# Fitting a nanobody to a cupin surface

An aspartate, flanked by glycines in a loop, stands out on a surface rich in prolines and other nonpolar residues. It belongs to our target, a cupin domain-containing protein from Hyphomicrobiales. All structures and binding effects described here are computed, not measured.

Target sequence: MSDRKTVEEQIMLMKKIEESRADTLWFGNTAVSILVSSADSADGVAIIEHHVPYGDGPPLHIHHSEDEIFYAISGEVLLEVAGVSRTLRAGDCVNAPKGVPHRFRVVSPEGARWLTVTRGADFETMVRTVSRVPTHAGLPTAAAPTPEMIEALTAACARNQIDIVGPPLMG

Starting nanobody: QLQLVESGGGLVQAGGSLRLSCTASGSALAMGWFRQGPGKEREFVAYITWYPGITYYADSVKGRFTISRDNAKNTLYLQMNSLKSEDTAVYYCAAMLGWSALDTVWGKGTRVTVSS

Here is the predicted structure of the unmutated complex.
Amino acid sequence: MSDRKTVEEQIMLMKKIEESRADTLWFGNTAVSILVSSADSADGVAIIEHHVPYGDGPPLHIHHSEDEIFYAISGEVLLEVAGVSRTLRAGDCVNAPKGVPHRFRVVSPEGARWLTVTRGADFETMVRTVSRVPTHAGLPTAAAPTPEMIEALTAACARNQIDIVGPPLMG
Amino acid sequence: QLQLVESGGGLVQAGGSLRLSCTASGSALAMGWFRQGPGKEREFVAYITWYPGITYYADSVKGRFTISRDNAKNTLYLQMNSLKSEDTAVYYCAAMLGWSALDTVWGKGTRVTVSS
Repeated sequence: MSDRKTVEEQIMLMKKIEESRADTLWFGNTAVSILVSSADSADGVAIIEHHVPYGDGPPLHIHHSEDEIFYAISGEVLLEVAGVSRTLRAGDCVNAPKGVPHRFRVVSPEGARWLTVTRGADFETMVRTVSRVPTHAGLPTAAAPTPEMIEALTAACARNQIDIVGPPLMG
Repeated sequence: QLQLVESGGGLVQAGGSLRLSCTASGSALAMGWFRQGPGKEREFVAYITWYPGITYYADSVKGRFTISRDNAKNTLYLQMNSLKSEDTAVYYCAAMLGWSALDTVWGKGTRVTVSS
């Protein structure tokens, strides 16, 4: 005799999990999916999946309000936290603590995928504010940022307690 | 497309000073200087964000080099003091246009030679 309520609850959870793989956004030259929004998590947790091309990475930056946890899915990412570098591969997990500068560079030719986990809305809000709606599957078509996009990124970082404090990693 | 034009390179004796300039045709998220010495990989020198003007230096130049900007002239400067022979390189202006390293624009470079 099965418990129909339990089966229906499991079905609803599975559907919610499928719906949490929200629309892909184009964040710079990357594709991201907000799998769990901080607005939908009672504890304010956000989980974002990143698909990042070879050679890409951000400038050296600081999140003042949020730890940024990296969980690698595929590819190889050279991650620098507080000046200490390590290469992340599938299954590796590293925390970039709030107030500590970090940057990374994808060093695998096939690109890389990872999750970021944060608590709070700041990183998620910055990403949503400056991202574009994809016009095709996969990574964005290369295009130089417009002056308006540069200004929007600068403002989004400032509003969300993110400081850019140094260069990206160079290959 | 953003254009970067460097100037101010030349020959200088060790212990001397030199000032590099980079004029940009438009705005950037941040700008900086990189250099490539003979037989070496390109390396970071100095970096400044456009707002609020946070500076960052390679350890090898800290205390000797100063990065600055003139927003009215859309120009980036690198003041290089107490020059050493190991500072000999082609110096490149770079502009980061966004969150992505792939959106970096490079100048053609200006040569600095430090003689002993």

Numbering is sequential along each chain, without an antibody scheme. Each step edits the baseline, the best design so far.

## Step 1

Problem: Binder Ala101 hydrogen-bonds through its backbone to target Asp56 and Gly57 and touches Pro168. What follows from changing alanine 101 to leucine?

Solution: The edit is computed to be unfavorable and is dropped. Leucine keeps those contacts and reaches target Arg105 and Met170, but may be too bulky to sit comfortably here.

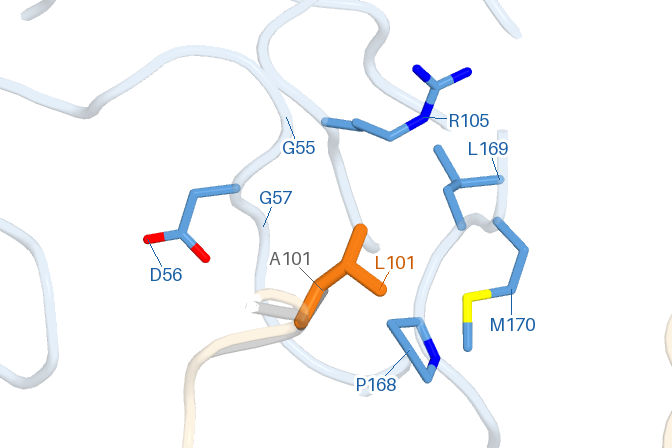
Alanine 101 (gray) to leucine (orange), with target residues including Asp56, Gly57, Arg105 and Met170 in blue. Here and below, any dashes link polar atoms that lie close in one sampled model; the discussion ignores those that don't recur across predictions.

## Step 2

Problem: Binder Leu102 lies against target Asn29, Pro53, Gly55 and Asp56. Does this partly polar patch welcome leucine 102 to threonine?

Solution: The variant is predicted to bind more weakly, so leucine stays. Threonine hydrogen-bonds to target Asn29 and Asp56 but leaves Pro53 and Gly55. The new bonds probably fail to repay the lost packing.

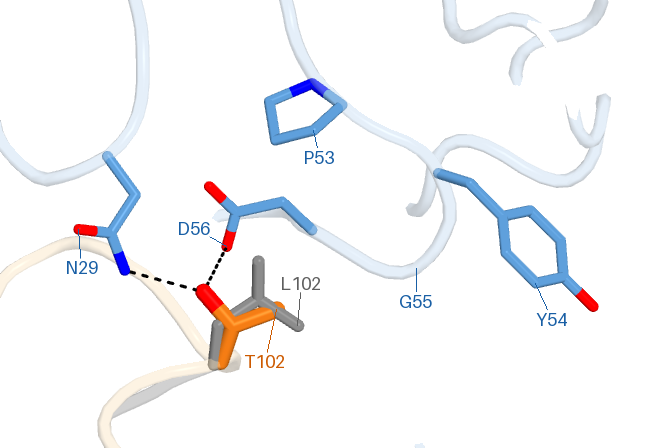
Leucine 102 to threonine, beside target Asn29, Pro53, Gly55 and Asp56.

## Step 3

Problem: Binder Trp99 sits among target Phe27, Pro58, Pro59, His61, Met126, Leu153, Cys157, Ile162 and Ile164. Binder Asp103 hydrogen-bonds to target Asn29 and touches Pro145. How does tryptophan 99 to phenylalanine fare alongside aspartate 103 to serine?

Solution: The pair is computed to be strongly unfavorable and is discarded. Phenylalanine falls short of target Met126 and Ile162, while serine keeps the Asn29 bond but loses Pro145. An underfilled pocket is plausible, though this step cannot separate the edits.

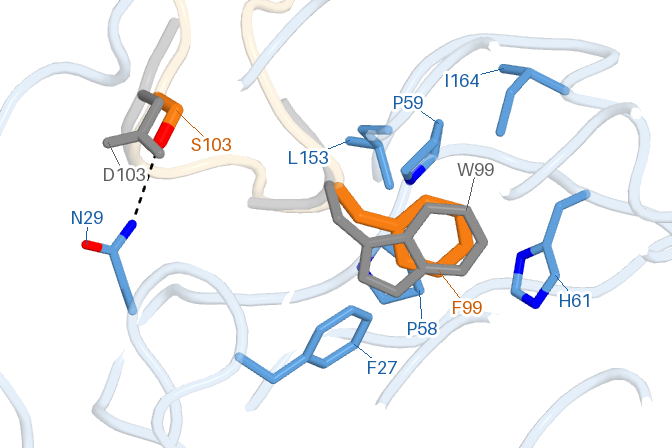
Tryptophan 99 to phenylalanine and aspartate 103 to serine, with target Phe27, Asn29, His61 and Leu153.

## Step 4

Problem: Binder Met96 contacts target Pro59 and Pro168, and binder Gly98 grazes target Leu153. What if we change methionine 96 to valine and glycine 98 to valine?

Solution: Predicted binding is much weaker, and neither edit is kept. Val96 holds target Pro168 but loses Pro59, and binder Val98 meets target Pro145. Shorter reach at 96, loop strain from replacing glycine, or both could be responsible.

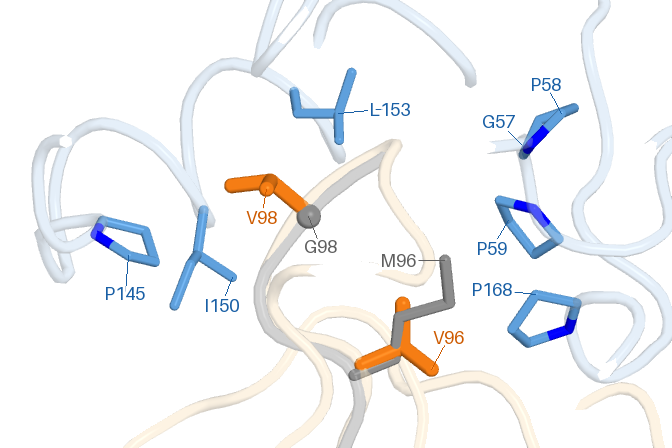
Methionine 96 to valine and glycine 98 to valine, near target Pro59, Pro145, Leu153 and Pro168.

## Step 5

Problem: Binder Ser27 only brushes target Ile150. What does serine 27 to isoleucine do?

Solution: Computed binding is essentially unchanged, and the baseline stands. Isoleucine rests on Pro147, Ile150 and Glu151 of a target helix, but these added contacts bring no evident benefit.

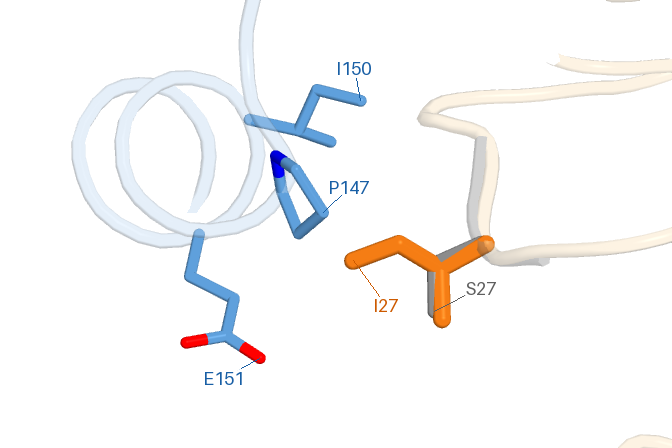
Serine 27 to isoleucine, beside target Pro147, Ile150 and Glu151.

## Step 6

Problem: Binder Ala30 makes no lasting contact with the target. Does changing alanine 30 to glycine matter?

Solution: The edit is computed to be favorable and enters the baseline. Glycine also stays off the target, while binder Thr49 gains target Val165 and binder Tyr56 loses target Gly166. These shifts hardly explain the gain, although a freer backbone might help the loop settle.

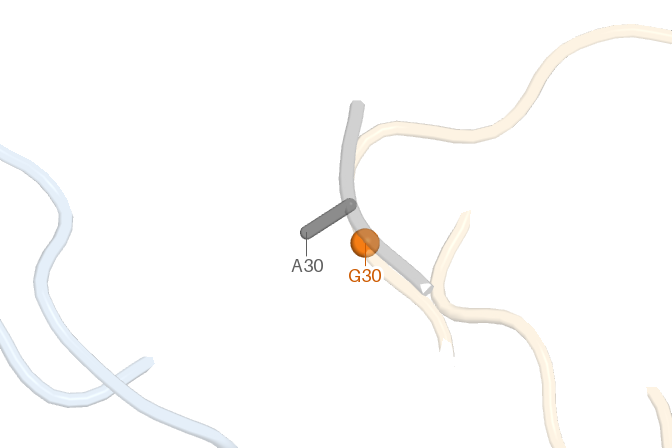
Alanine 30 to glycine, with no target residue near enough to draw.

## Step 7

Problem: Binder Met96 still touches target Pro59 and Pro168. How does the site respond to methionine 96 to tryptophan?

Solution: Predicted binding is about level, so the edit is not adopted. The ring leaves target Pro59 and covers Gly166, Pro167, Pro168 and Met170, and binder Tyr47 hydrogen-bonds to the backbone of target Val165. However, binder Phe44, Tyr56 and Leu97 lose target Pro167, Leu60 and Ile150, respectively. Gains and losses may cancel.

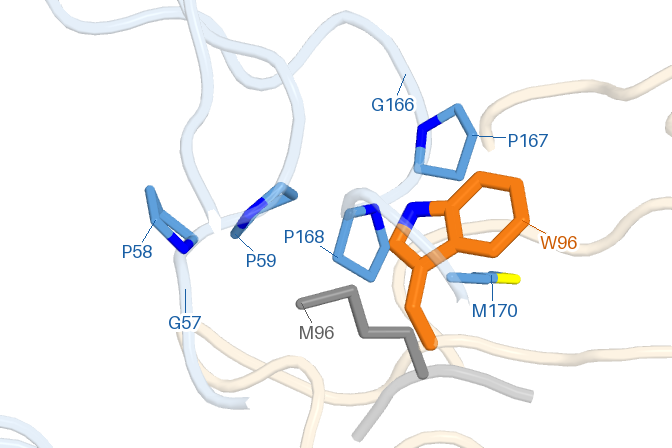
Methionine 96 to tryptophan, with target Pro59, Pro167, Pro168 and Met170.

## Step 8

Problem: Binder Asp103 hydrogen-bonds to target Asn29 and leans on Pro145. What does aspartate 103 to serine do alone?

Solution: This design is predicted to bind more weakly, and aspartate remains. Serine retains the same partners, so the cause may lie in charge or bond geometry. The loss is smaller than in step 3, suggesting that replacing Trp99 carries its own cost, though the baselines differ.

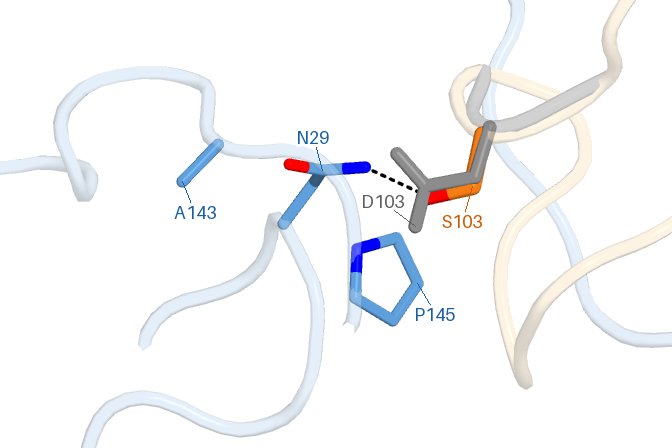
Aspartate 103 to serine, near target Asn29, Ala143 and Pro145.

## Step 9

Problem: Binder Tyr56 touches target Leu60 and Pro167 and, in this baseline, hydrogen-bonds to target Arg103. What comes of tyrosine 56 to tryptophan?

Solution: The swap is computed to be unfavorable and is set aside. Tryptophan keeps only target Leu60. Tyrosine's hydroxyl probably serves the arginine while its smaller ring fits against the proline.

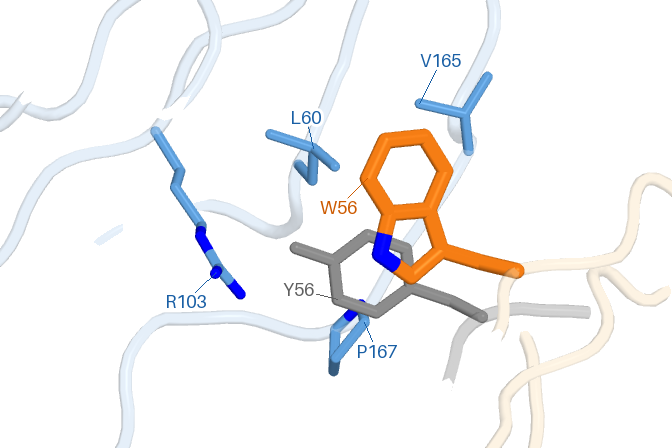
Tyrosine 56 to tryptophan, among target Leu60, Arg103, Val165 and Pro167.

## Step 10

Problem: Binder Leu29 nestles against target Leu153 and Ile164. Where does leucine 29 to glycine leave us?

Solution: The variant is predicted to bind far more weakly, so we keep leucine. Glycine merely skims target Ile150. Binder Ile54 also loses target Val165, though binder Met96 gains target Pro167. The likely cost is an uncovered hydrophobic patch, perhaps with an overly loose loop.

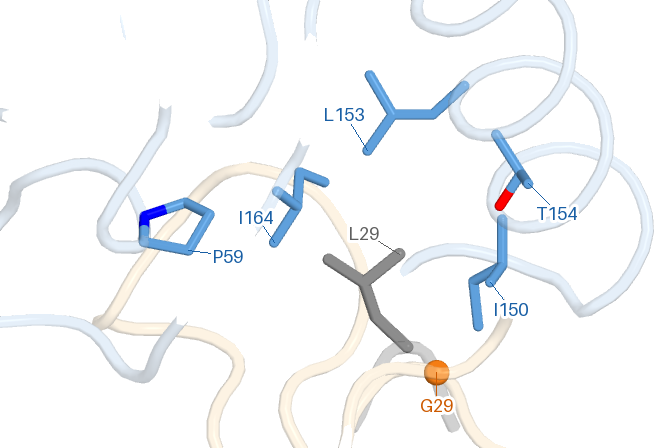
Leucine 29 to glycine, facing target Ile150, Leu153 and Ile164.

## Step 11

Problem: Binder Leu97 contacts target Pro145 and Ile150. Does leucine 97 to isoleucine, an exchange of isomers, make a difference?

Solution: It is computed to be unfavorable, and the baseline holds. The partners are unchanged and offer no explanation. Branching nearer the backbone may suit this loop less well.

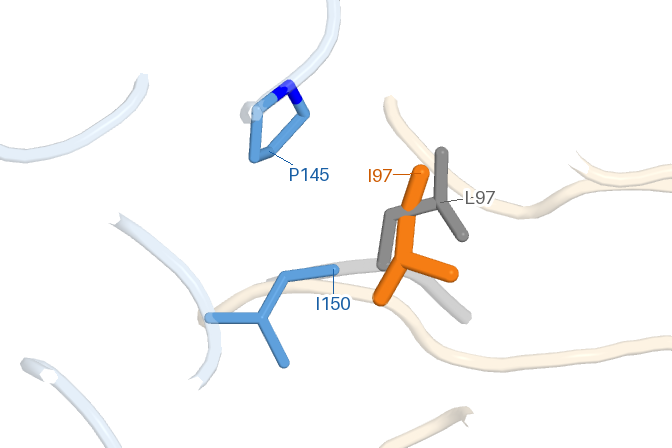
Leucine 97 to isoleucine, beside target Pro145 and Ile150.

## Step 12

Problem: Binder Thr49 rests on target Ile164 and Val165, and binder Met96 on target Pro59 and Pro168. What happens when threonine 49 to asparagine accompanies methionine 96 to tryptophan?

Solution: The design is predicted to bind more tightly, and both edits carry forward. Asn49 trades packing for a hydrogen bond to the backbone of target Ile164. Binder Trp96 lies on target Pro167 and Pro168, and binder Tyr47 gains target Val165. Since tryptophan alone is neutral in step 7, the gain seems to need asparagine, perhaps because its amide satisfies an exposed strand backbone. Whether it also needs tryptophan is untested.

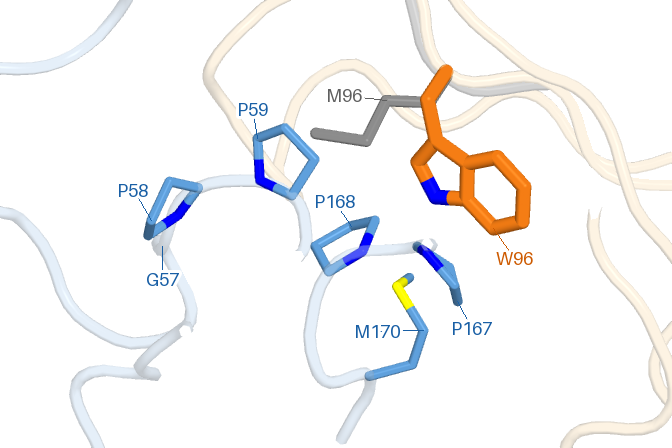
Methionine 96 to tryptophan, with target Pro59, Pro167, Pro168 and Met170.

## Step 13

Problem: Binder Tyr47 spans target Val165, Gly166 and Pro167. What is the effect of tyrosine 47 to serine?

Solution: The prediction hardly moves, and tyrosine stays. Serine only grazes that stretch, but binder Phe34 picks up target Pro167 and binder Trp96 picks up target Gly166, which may compensate.

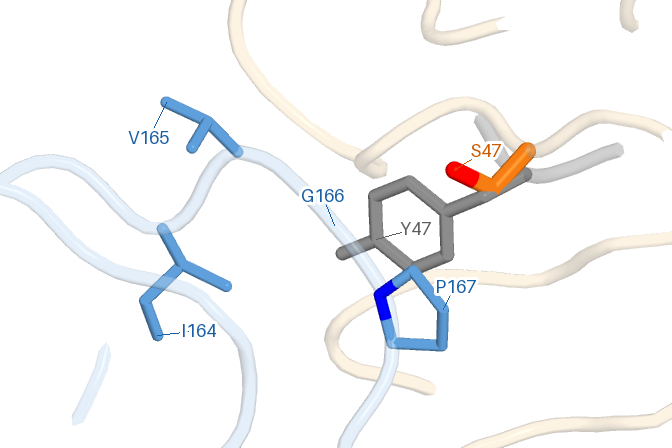
Tyrosine 47 to serine, along target Ile164 through Pro167.

## Step 14

Problem: Binder Ala101 still touches target Pro168, its backbone bonded to target Asp56 and Gly57. How about alanine 101 to valine?

Solution: The edit is computed to be neutral and is not kept. Valine preserves the bonds and adds packing against target Asp56, Gly57 and Met170, and binder Trp96 also reaches that methionine. There appears to be room for valine, whereas the longer leucine may crowd the site.

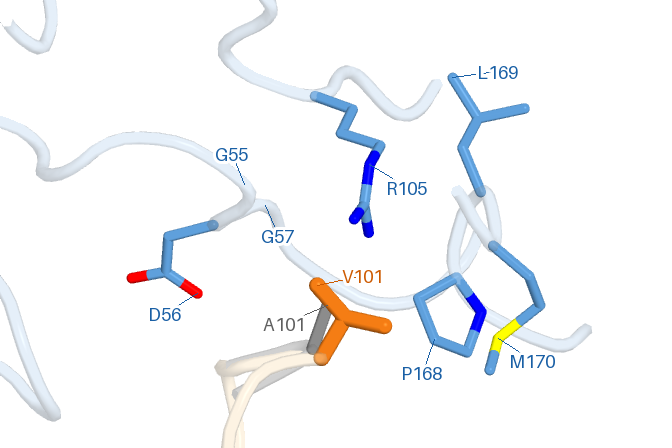
Alanine 101 to valine, near target Asp56, Gly57, Pro168 and Met170.

## Step 15

Problem: Binder Pro52 has no consistent partner on the target. What should we expect from proline 52 to threonine?

Solution: Tighter binding is predicted, making this the new baseline. Threonine has no steady partner either, but binder Ser27 gains target Pro147 and binder Tyr51 gains target Ile150 and Glu151, while binder Leu97 loses target Ile150. Removing proline's backbone constraint may let neighboring residues approach the helix.

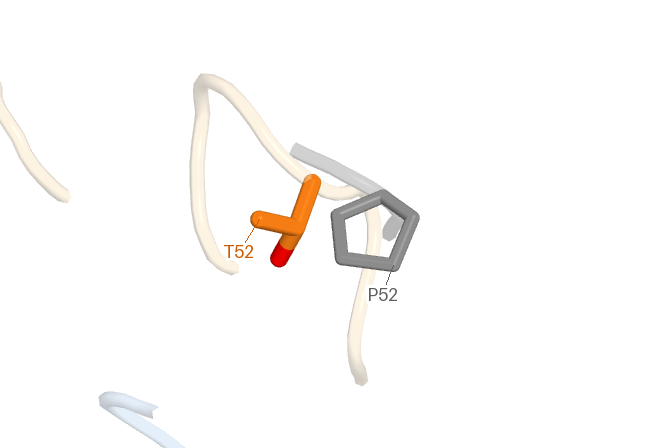
Proline 52 to threonine, with no target residue close enough to show.

## Step 16

Problem: Binder Leu29 now touches target Ile164, and binder Tyr51 covers target Ile150, Glu151 and Thr154. What results from leucine 29 to phenylalanine together with tyrosine 51 to arginine?

Solution: Computed binding stays much the same, as does our choice of baseline. Phenylalanine adds target Ile150, Leu153 and Thr154, arginine retains only Thr154, and binder Ser27 loses target Pro147. One ring may take over helix coverage from the other, but the separate effects are unknown.

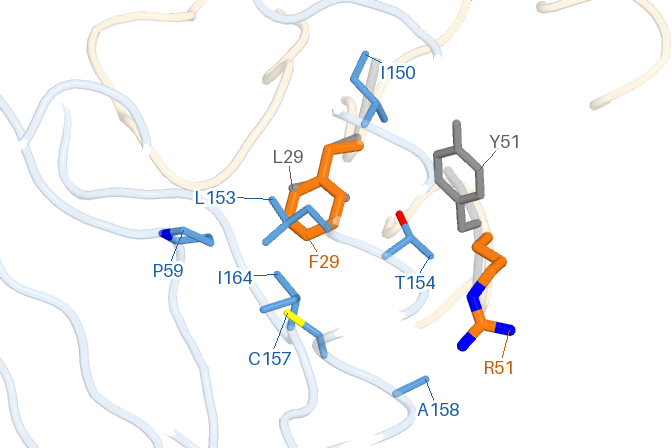
Leucine 29 to phenylalanine and tyrosine 51 to arginine, with target Ile150, Leu153, Thr154 and Ile164.

## Step 17

Problem: Binder Ile54 sits against target Val165. How does isoleucine 54 to glutamate fare?

Solution: No clear change is predicted, and isoleucine remains. Glutamate still meets target Val165, presumably through its methylene groups, with its charge facing water.

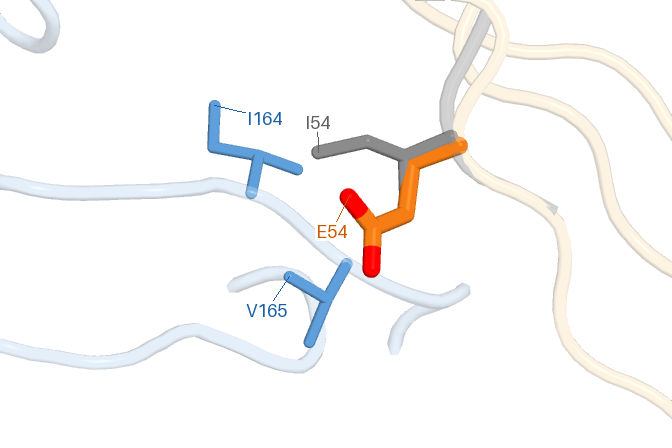
Isoleucine 54 to glutamate, beside target Ile164 and Val165.

## What this target wants

The best design in the series carries alanine 30 to glycine, threonine 49 to asparagine, proline 52 to threonine and methionine 96 to tryptophan. It is predicted to bind far more tightly than the start, with a confidently modelled interface.

Final sequence: QLQLVESGGGLVQAGGSLRLSCTASGSALGMGWFRQGPGKEREFVAYINWYTGITYYADSVKGRFTISRDNAKNTLYLQMNSLKSEDTAVYYCAAWLGWSALDTVWGKGTRVTVSS

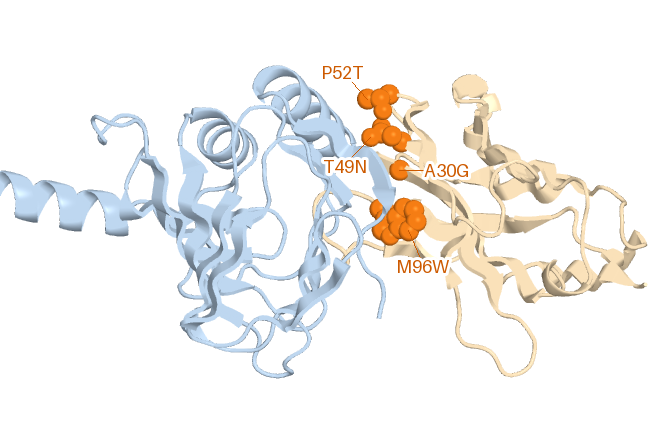
The final complex, with the target pale blue, the binder pale orange and side chains that differ from the start as orange spheres.

The predictions favor a binder anchored by Trp99 in the largely hydrophobic pocket around target Phe27, Met126 and Ile162. Beside it, binder Ser100, Asp103 and the Ala101 backbone supply hydrogen bonds to the target loops bearing Asn29, Asp56 and Gly57. Binder position 101 does best small, as alanine or valine, while 97 and 102 prefer leucine and 29 wants a substantial hydrophobic side chain.

Along the target stretch from Ile164 to Met170, the predictions favor binder Asn49 paired with Trp96, with tyrosine kept at 56. Binder Gly30 and Thr52 help without steady contact, possibly through loop shape, and positions 27, 47 and 54 tolerate the replacements tried.

The predictions argue against glycine at binder position 29, tryptophan at 56, isoleucine at 97, leucine at 101, threonine at 102, paired valines at 96 and 98, and serine at 103, especially with phenylalanine at 99. Extra contacts alone do not ensure tighter predicted binding.